User: The target is a PemK-like, MazF-like toxin of a type II toxin-antitoxin system from Acetobacteraceae.

Target sequence: MRAVFEPGTVLHYPYLWHWQDAQGETEGRKDRPVAVAVLFVGRDGQDYVLLLPLTTQKPAEGRQAIEIPATEKPRAALDQNRSQWLMLDEYNLDPVKGSYYLRQSAVTGQFSKAFMQTVLEQFRSLFPQARRVARHP

Starting nanobody, numbered sequentially along the chain: QVQLVESGGGMVQPGGSLRLSCAASGFTFSDYDMSWVRRAPGKGPEWVSYILFISSLMLYADSVKGRFTISRDNAKNTLYLQMNSLKPEDTALYYCARHVKDGGLPAYWGQGTQVTVSS

Here is the predicted structure of the unmutated complex.
């Protein structure tokens, strides 16, 4: 069942923004669409996902994001009448097995491989500097 | 406070190998992402490689991909860079760098170890 969270998978997730984590919040305020950027095996033998948040709020100056093309919105079950961005400068890190927050039933769609290639090319260059929130119950 | 001490540099012929080590102290090593950065003569700093705090996600600059391997031993508070198939253009001062907590830019650097690749 590892393949359920392949790169490009879009799901609803109680994403915890870095600024919320920095203030001591632990749960996320609401579910929002997120995309799986990377699935990998940690040194502990567990599968992990890097989750990038989607937002309908235009990113602030200096934030790194990619605007989601209109053609990708139906694939991910996103509102076609609203601009949306995939943020590239922060992520949540969550173990796949045993995660309190990650749910297979919350999957809503999948971005195309071509779009994800573009996303991953940009994210790769930003990843060493991106801010991380590790999720724990 | 934070200390990063690189070692393992030296002179080597083209095609040779070296293993760099970075001994870390003054912080919880396993909480931090780490990088190797190099500075060649007459050039600015060049990012070489990155390893996530849980050790299984590694990134490499295109110029070293396939030849260099970053690793870490969290029990020994040590970062490594295995450098194989060395080329003259790899000649540089190599720095171990610690990122800020929870990702972000590298904020702490060692003094560096010199690698010289020449006939």
């Amino acid at each position: 069942m590892r393949a359920v969270f392949e790169p490009g998978t879009v799901l609803h997730y109680p994403y915890l923004w870095h600024w919320q984590d920095a203030q001591g919040e632990t749960e996320g305020r609401k579910d929002r669409p997120v995309a799986v950027a990377v699935l990998f095996v940690g040194r502990d033998g567990q599968d992990y996902v890097l989750l990038l948040p989607l937002t309908t709020q235009k990113p602030a100056e200096g934030r790194q994001a990619i605007e989601i093309p209109a053609t990708e919105k139906p694939r991910a079950a996103l509102d076609q009448n609203r601009s949306q961005w995939l943020m590239l400068d922060e992520y949540n890190l969550d173990p796949v097995k045993g995660s309190y927050y990650l749910r297979q039933s919350a999957v809503t769609g999948q971005f195309s491989k071509a779009f994800m290639q573009t996303v991953l090319e940009q994210f790769r260059s930003l990843f060493p500097q991106a801010r991380r929130v590790a999720r724990h119950p | 406070q934070v200390q990063l001490v690189e070692s393992g540099g030296g002179m080597v012929q083209p095609g040779g190998s070296l293993r760099l080590s970075c001994a870390a102290s003054g912080f919880t090593f396993s909480d931090y992402d780490m990088s190797w950065v190099r500075r060649a003569p007459g050039k600015g700093p060049e990012w070489v490689s990155y390893i996530l705090f849980i050790s299984s996600l590694m990134l490499y600059a295109d110029s070293v991909k396939g030849r260099f391997t970053i690793s870490r031993d969290n029990a020994k508070n040590t970062l490594y860079l295995q450098m194989n198939s060395l080329k003259p253009e790899d000649t540089a001062l190599y720095y171990c760098a610690r990122h800020v907590k929870d990702g972000g830019l590298p904020a702490y650097w060692g003094q560096g170890t010199q690698v010289t690749v020449s006939s």

Every structure and outcome here is a computed prediction, with nothing measured in a lab.

What do S56D and D102N do together?

Reply: Predicted affinity rises, making this candidate the running best. In CDR2, Ser56 hydrogen-bonds to the target backbone at Val41 and Arg43, whereas Asp56 forms a salt bridge with Arg43. In CDR3, Asn102 removes a negative charge near target Asp21, keeping backbone bonding to Arg132 but not Arg131. Neither replacement can be credited alone.

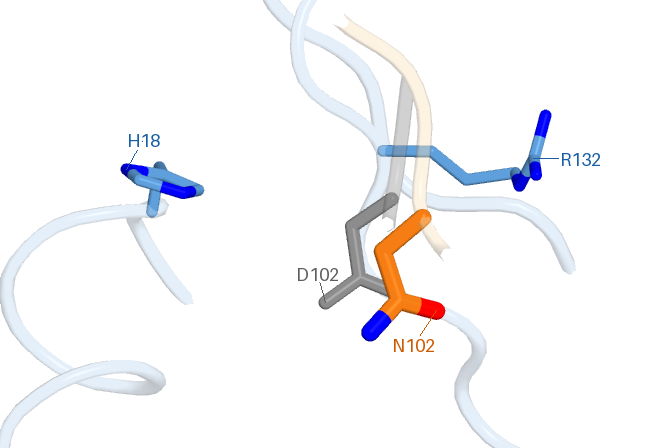
D102N beside target His18 and Arg132, with the old side chain gray, the new one orange and target residues blue. These views use one predicted model apiece and draw its polar contacts as dashes; the text counts only contacts that most of the models share.

User: What about L52F with H99S?

Reply: Predicted affinity falls. In the running best, Leu52 rests against target Phe40 and Phe127, while His99 touches target Pro128 and hydrogen-bonds to its backbone. The candidate cannot be placed reliably, so its contacts offer no explanation.

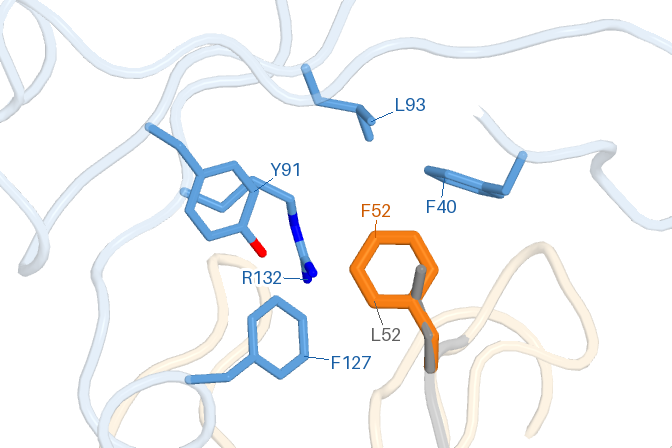
L52F with target Phe40, Tyr91, Leu93, Phe127 and Arg132.

User: And D33G, F53Y and S55P?

Reply: Predicted affinity falls sharply, leaving the binding geometry uncertain. Glycine cannot keep the salt bridge from Asp33 in CDR1 to target Arg132. Tyrosine adds a hydroxyl where Phe53 meets target Leu93 and Arg132, and proline constrains the backbone where Ser55 bonds to target Arg43. Any of these could contribute.

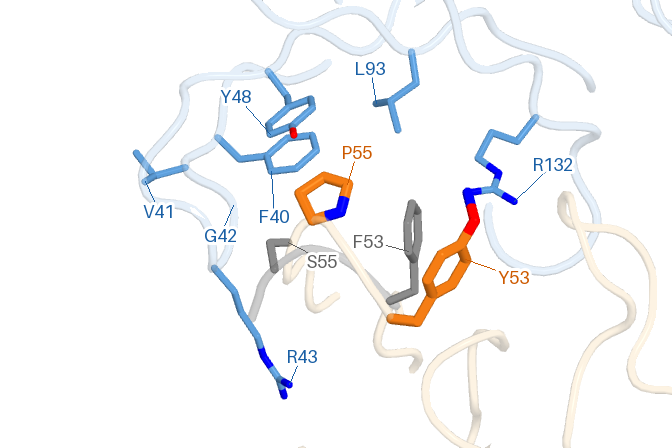
S55P and F53Y with target Phe40, Arg43, Tyr48, Leu93 and Arg132.

User: How does Y50N fare?

Reply: It brings a large fall in predicted affinity. The ring of Tyr50 lies against target Phe127 and Pro128. No dependable complex emerges with asparagine, which is probably too small and polar to cover that patch.

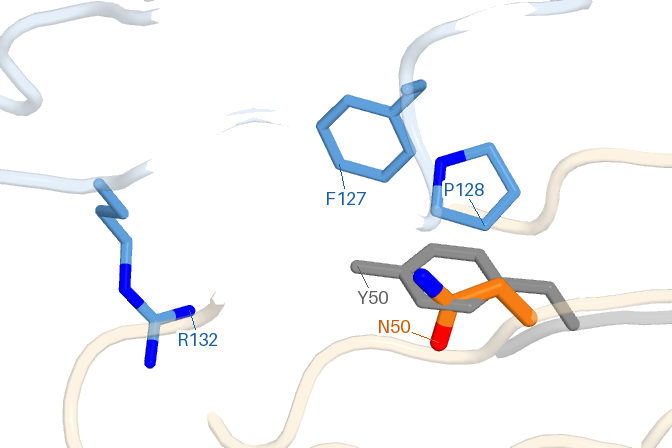
Y50N with target Phe127, Pro128 and Arg132.

User: What happens with G104E?

Reply: Predicted affinity falls steeply. Gly104 in CDR3 hydrogen-bonds to target Ala130, backbone to backbone. The new arrangement is uncertain, but such a close approach may leave no room for a side chain.

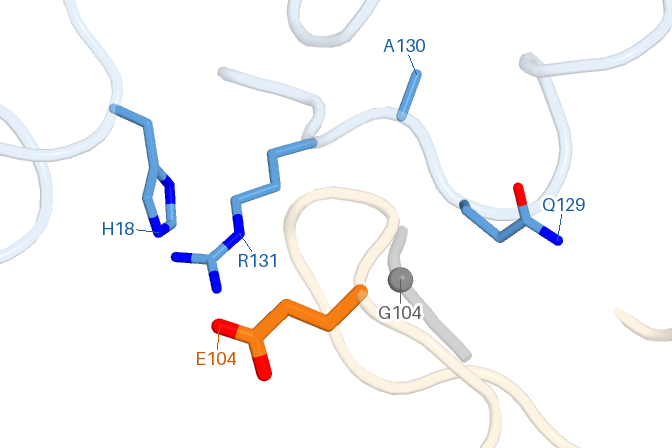
G104E with target His18, Gln129, Ala130 and Arg131.

User: What does V100N do?

Reply: Predicted affinity rises, and Asn100 joins the running best. Val100 has no consistent target contact, and asparagine only grazes target Arg132, while binder Leu57 loses contact with target Phe40. These contacts do not explain the gain.

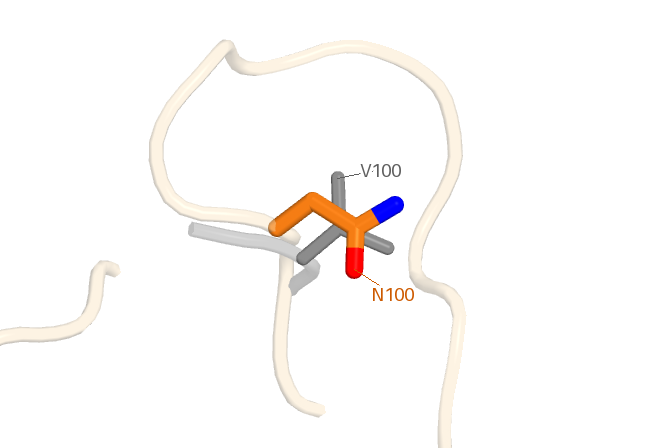
V100N, with no target residue near enough to be drawn.

User: How about I54Y with D56Y?

Reply: Predicted affinity falls a long way, with no trustworthy placement. Ile54 nestles against target Phe40 and Tyr48, and Asp56 pairs with target Arg43. The tyrosines remove that charge pairing and may crowd the loop, though their effects cannot be separated.

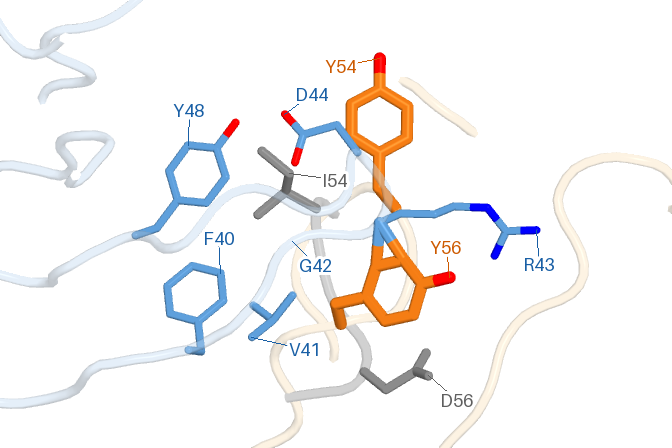
I54Y and D56Y with target Phe40 through Asp44 and Tyr48.

User: And N102D?

Reply: Predicted affinity rises, so aspartate returns to the running best. It retains asparagine's backbone bonding to target Arg132, adding a hydrogen bond to target His18 and a salt bridge with Arg131, which plausibly explain the gain. This hints that S56D drove the first candidate's rise, although binder position 100 has changed since.

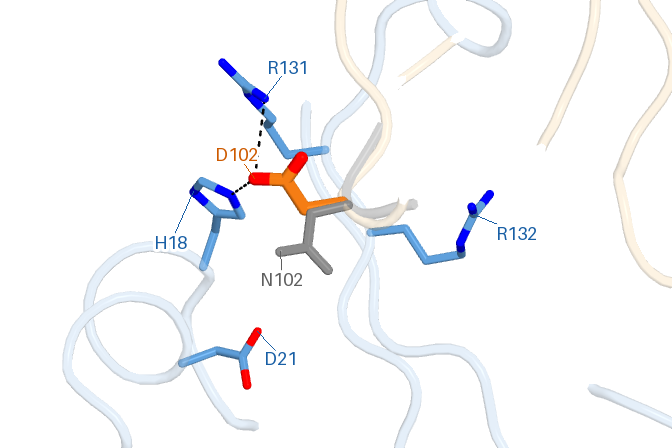
N102D with target His18, Asp21, Arg131 and Arg132.

User: What comes of F53W, I54L and A107V?

Reply: The result is a fall in predicted affinity. Trp53 keeps phenylalanine's target partners, Arg43, Leu93 and Arg132. Leu54 keeps isoleucine's and adds target Leu93, while binder position 107 makes no lasting contact either way. Binder Gly103 even gains a backbone bond to target Arg131, so the contacts leave the fall unexplained.

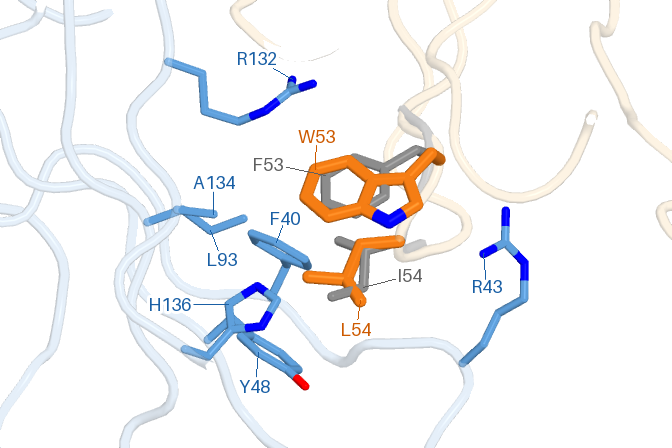
I54L and F53W with target Phe40, Arg43, Tyr48, Leu93 and Arg132.

User: What about F53D, G104F and L105R?

Reply: Predicted affinity falls heavily, and the complex is unresolved. Aspartate removes the ring lying against target Leu93 and Arg132. Phenylalanine adds bulk where Gly104 bonds to the backbone of target Gln129 and Ala130, and arginine adds charge where Leu105 touches Gln129. Each is a possible cause.

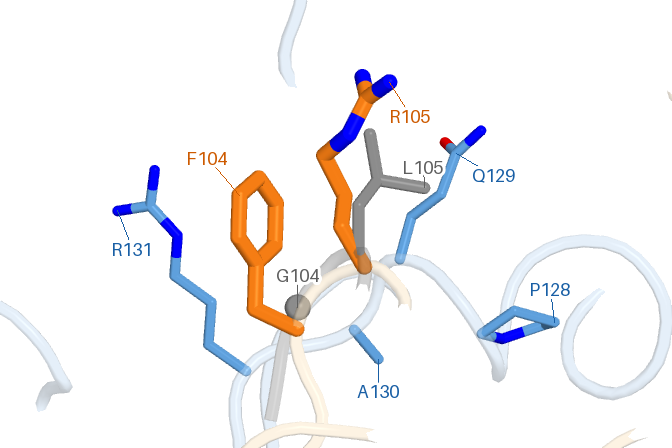
G104F and L105R with target Pro128 through Arg131.

User: How do L57F and D102G fare?

Reply: With this pair, predicted affinity falls. Phe57 keeps leucine's contact with target Phe127 and also reaches Val38. Gly102 retains backbone bonding to target Arg132 but gives up His18 and Arg131. Binder Leu59 also loses target Pro128, and binder Gly104 its bond to Gln129. The losses may outweigh the gain, but neither replacement is isolated.

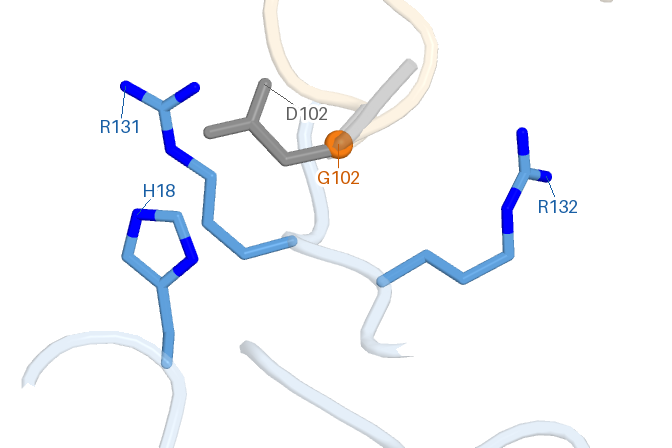
D102G with target His18, Arg131 and Arg132.

User: And G104M?

Reply: Predicted affinity falls sharply. Gly104 pairs with the backbone of target Gln129 and Ala130, whereas the methionine candidate has no reliable fit. Since charged and nonpolar replacements both do badly, glycine's small size or backbone freedom probably matters.

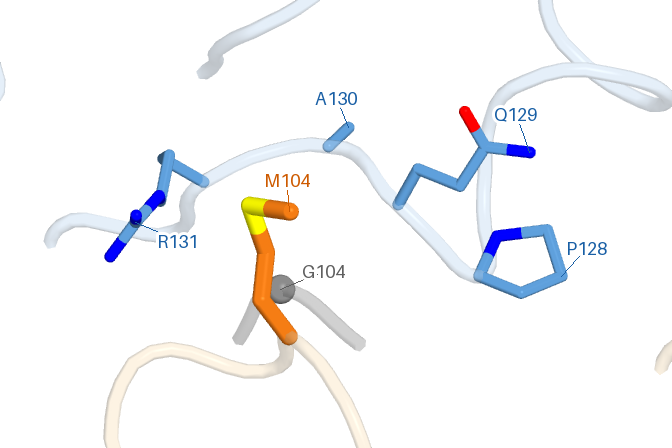
G104M with target Pro128 through Arg131.

User: What does L52N do?

Reply: There is a large fall in predicted affinity. Leu52 leans on target Phe40, and its backbone bonds to target Arg43. Asparagine's position is uncertain, but a small polar amide likely suits this aromatic surface poorly.

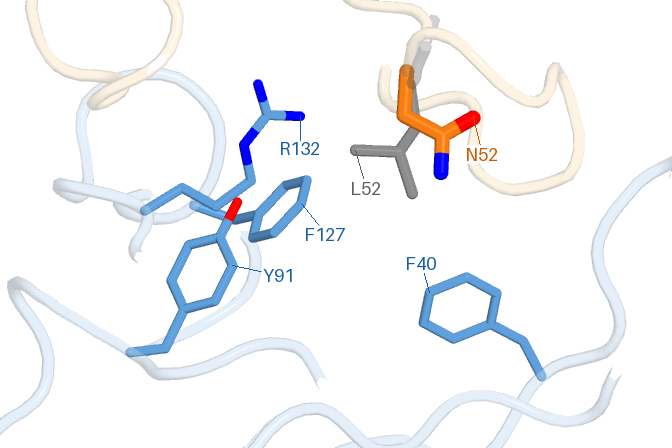
L52N with target Phe40, Tyr91, Phe127 and Arg132.

User: What happens with L59V, D102G and L105P?

Reply: Predicted affinity rises, and all three enter the running best. Val59 keeps target Phe127 and Pro128 but loses Arg124. Gly102 again keeps only backbone bonding to target Arg132, and Pro105 merely brushes target Gln129, where leucine sits more snugly. These thinner contacts do not explain the rise. Proline might stiffen CDR3 usefully, but no candidate tests it alone.

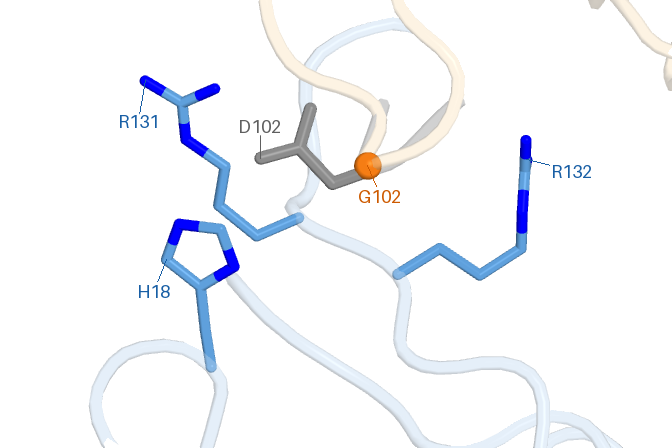
D102G with target His18, Arg131 and Arg132.

User: How about I51Y?

Reply: Predicted affinity falls. Ile51 in CDR2 scarcely reaches target Arg43, whereas tyrosine lies against it and forms a hydrogen bond. However, binder framework residue Arg72 loses its own contact with Arg43, so the new interaction may disturb a better arrangement.

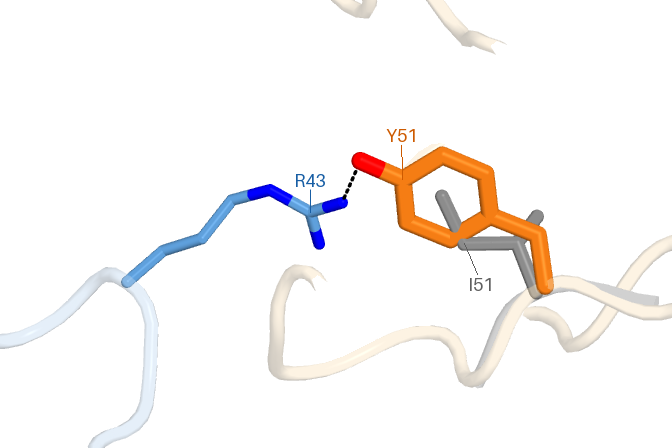
I51Y with target Arg43.

User: And Y50L?

Reply: Predicted affinity falls far below that of the running best. Leucine still touches target Phe127 and Pro128, but binder Leu57, Val59 and Gly104 lose their links to target Phe40, Pro128 and Gln129, respectively. Together with Y50N, this suggests that tyrosine helps seat the wider interface in a way hydrophobicity alone cannot.

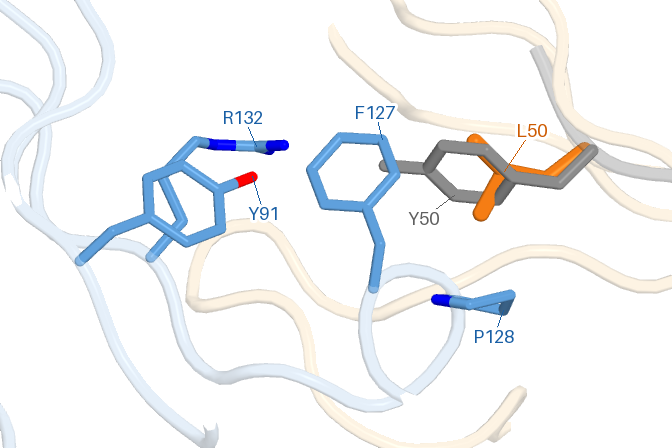
Y50L with target Tyr91, Phe127, Pro128 and Arg132.

User: What does L52Y do?

Reply: Predicted affinity rises, giving a new running best. Tyr52 keeps leucine's contacts with target Phe40 and Phe127, extends to Tyr91 and Arg132, and hydrogen-bonds to Tyr91. Binder Leu57 gains target Val38, while binder Val59 loses Phe127. A ring with a polar tip seems to suit this site. The earlier phenylalanine lacks that hydroxyl, but it comes paired with H99S, which clouds the comparison.

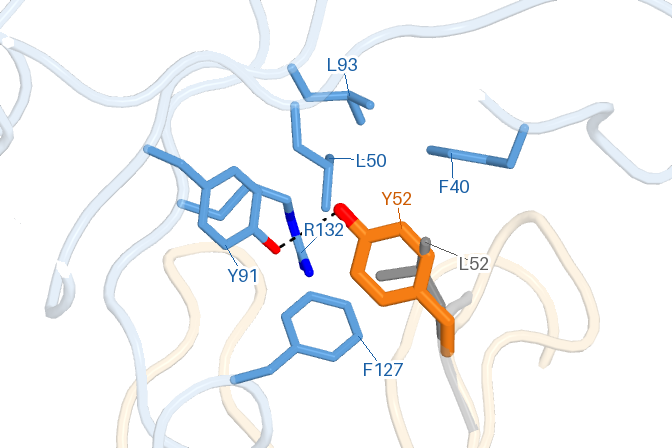
L52Y with target Phe40, Leu50, Tyr91, Leu93, Phe127 and Arg132.

User: Which candidate is best overall?

Reply: That last one, with predicted affinity far above the start. It carries L52Y, S56D, L59V, V100N, D102G and L105P.

Its sequence: QVQLVESGGGMVQPGGSLRLSCAASGFTFSDYDMSWVRRAPGKGPEWVSYIYFISDLMVYADSVKGRFTISRDNAKNTLYLQMNSLKPEDTALYYCARHNKGGGPPAYWGQGTQVTVSS

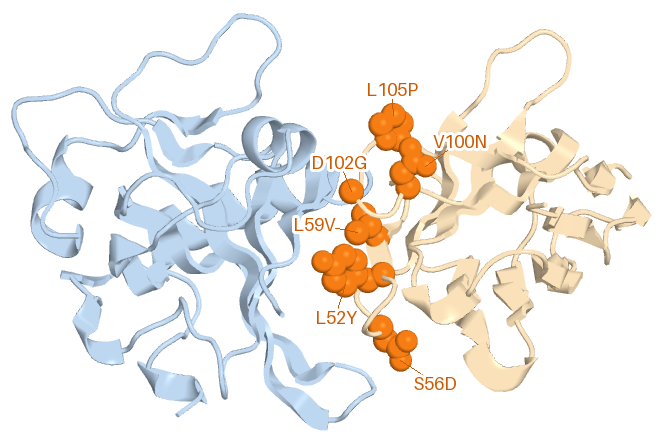
The whole final complex, with the target pale blue, the binder pale orange and side chains that differ from the start as orange spheres.

User: What does this target want from a binder?

Reply: The predictions favor a CDR2 that covers the target's nonpolar surface: Tyr50 against Phe127 and Pro128, Tyr52 among Phe40, Tyr91 and Phe127, Phe53 against Leu93, and Ile54 against Phe40 and Tyr48. Aliphatic Leu57 and Val59 extend that cover. Acidic Asp33 and Asp56 pair with target Arg132 and Arg43, although neither is tested alone.

In CDR3, they favor backbone pairing with target Gln129, Ala130 and Arg132, with glycine at binder position 104. Position 102 is more flexible in its needs: aspartate beats asparagine, yet the best candidate has glycine.

They disfavor bulk at binder position 104, loss of the ring at 50, a small polar residue at 52 and tyrosine at 51. Added contacts alone do not guarantee higher predicted affinity.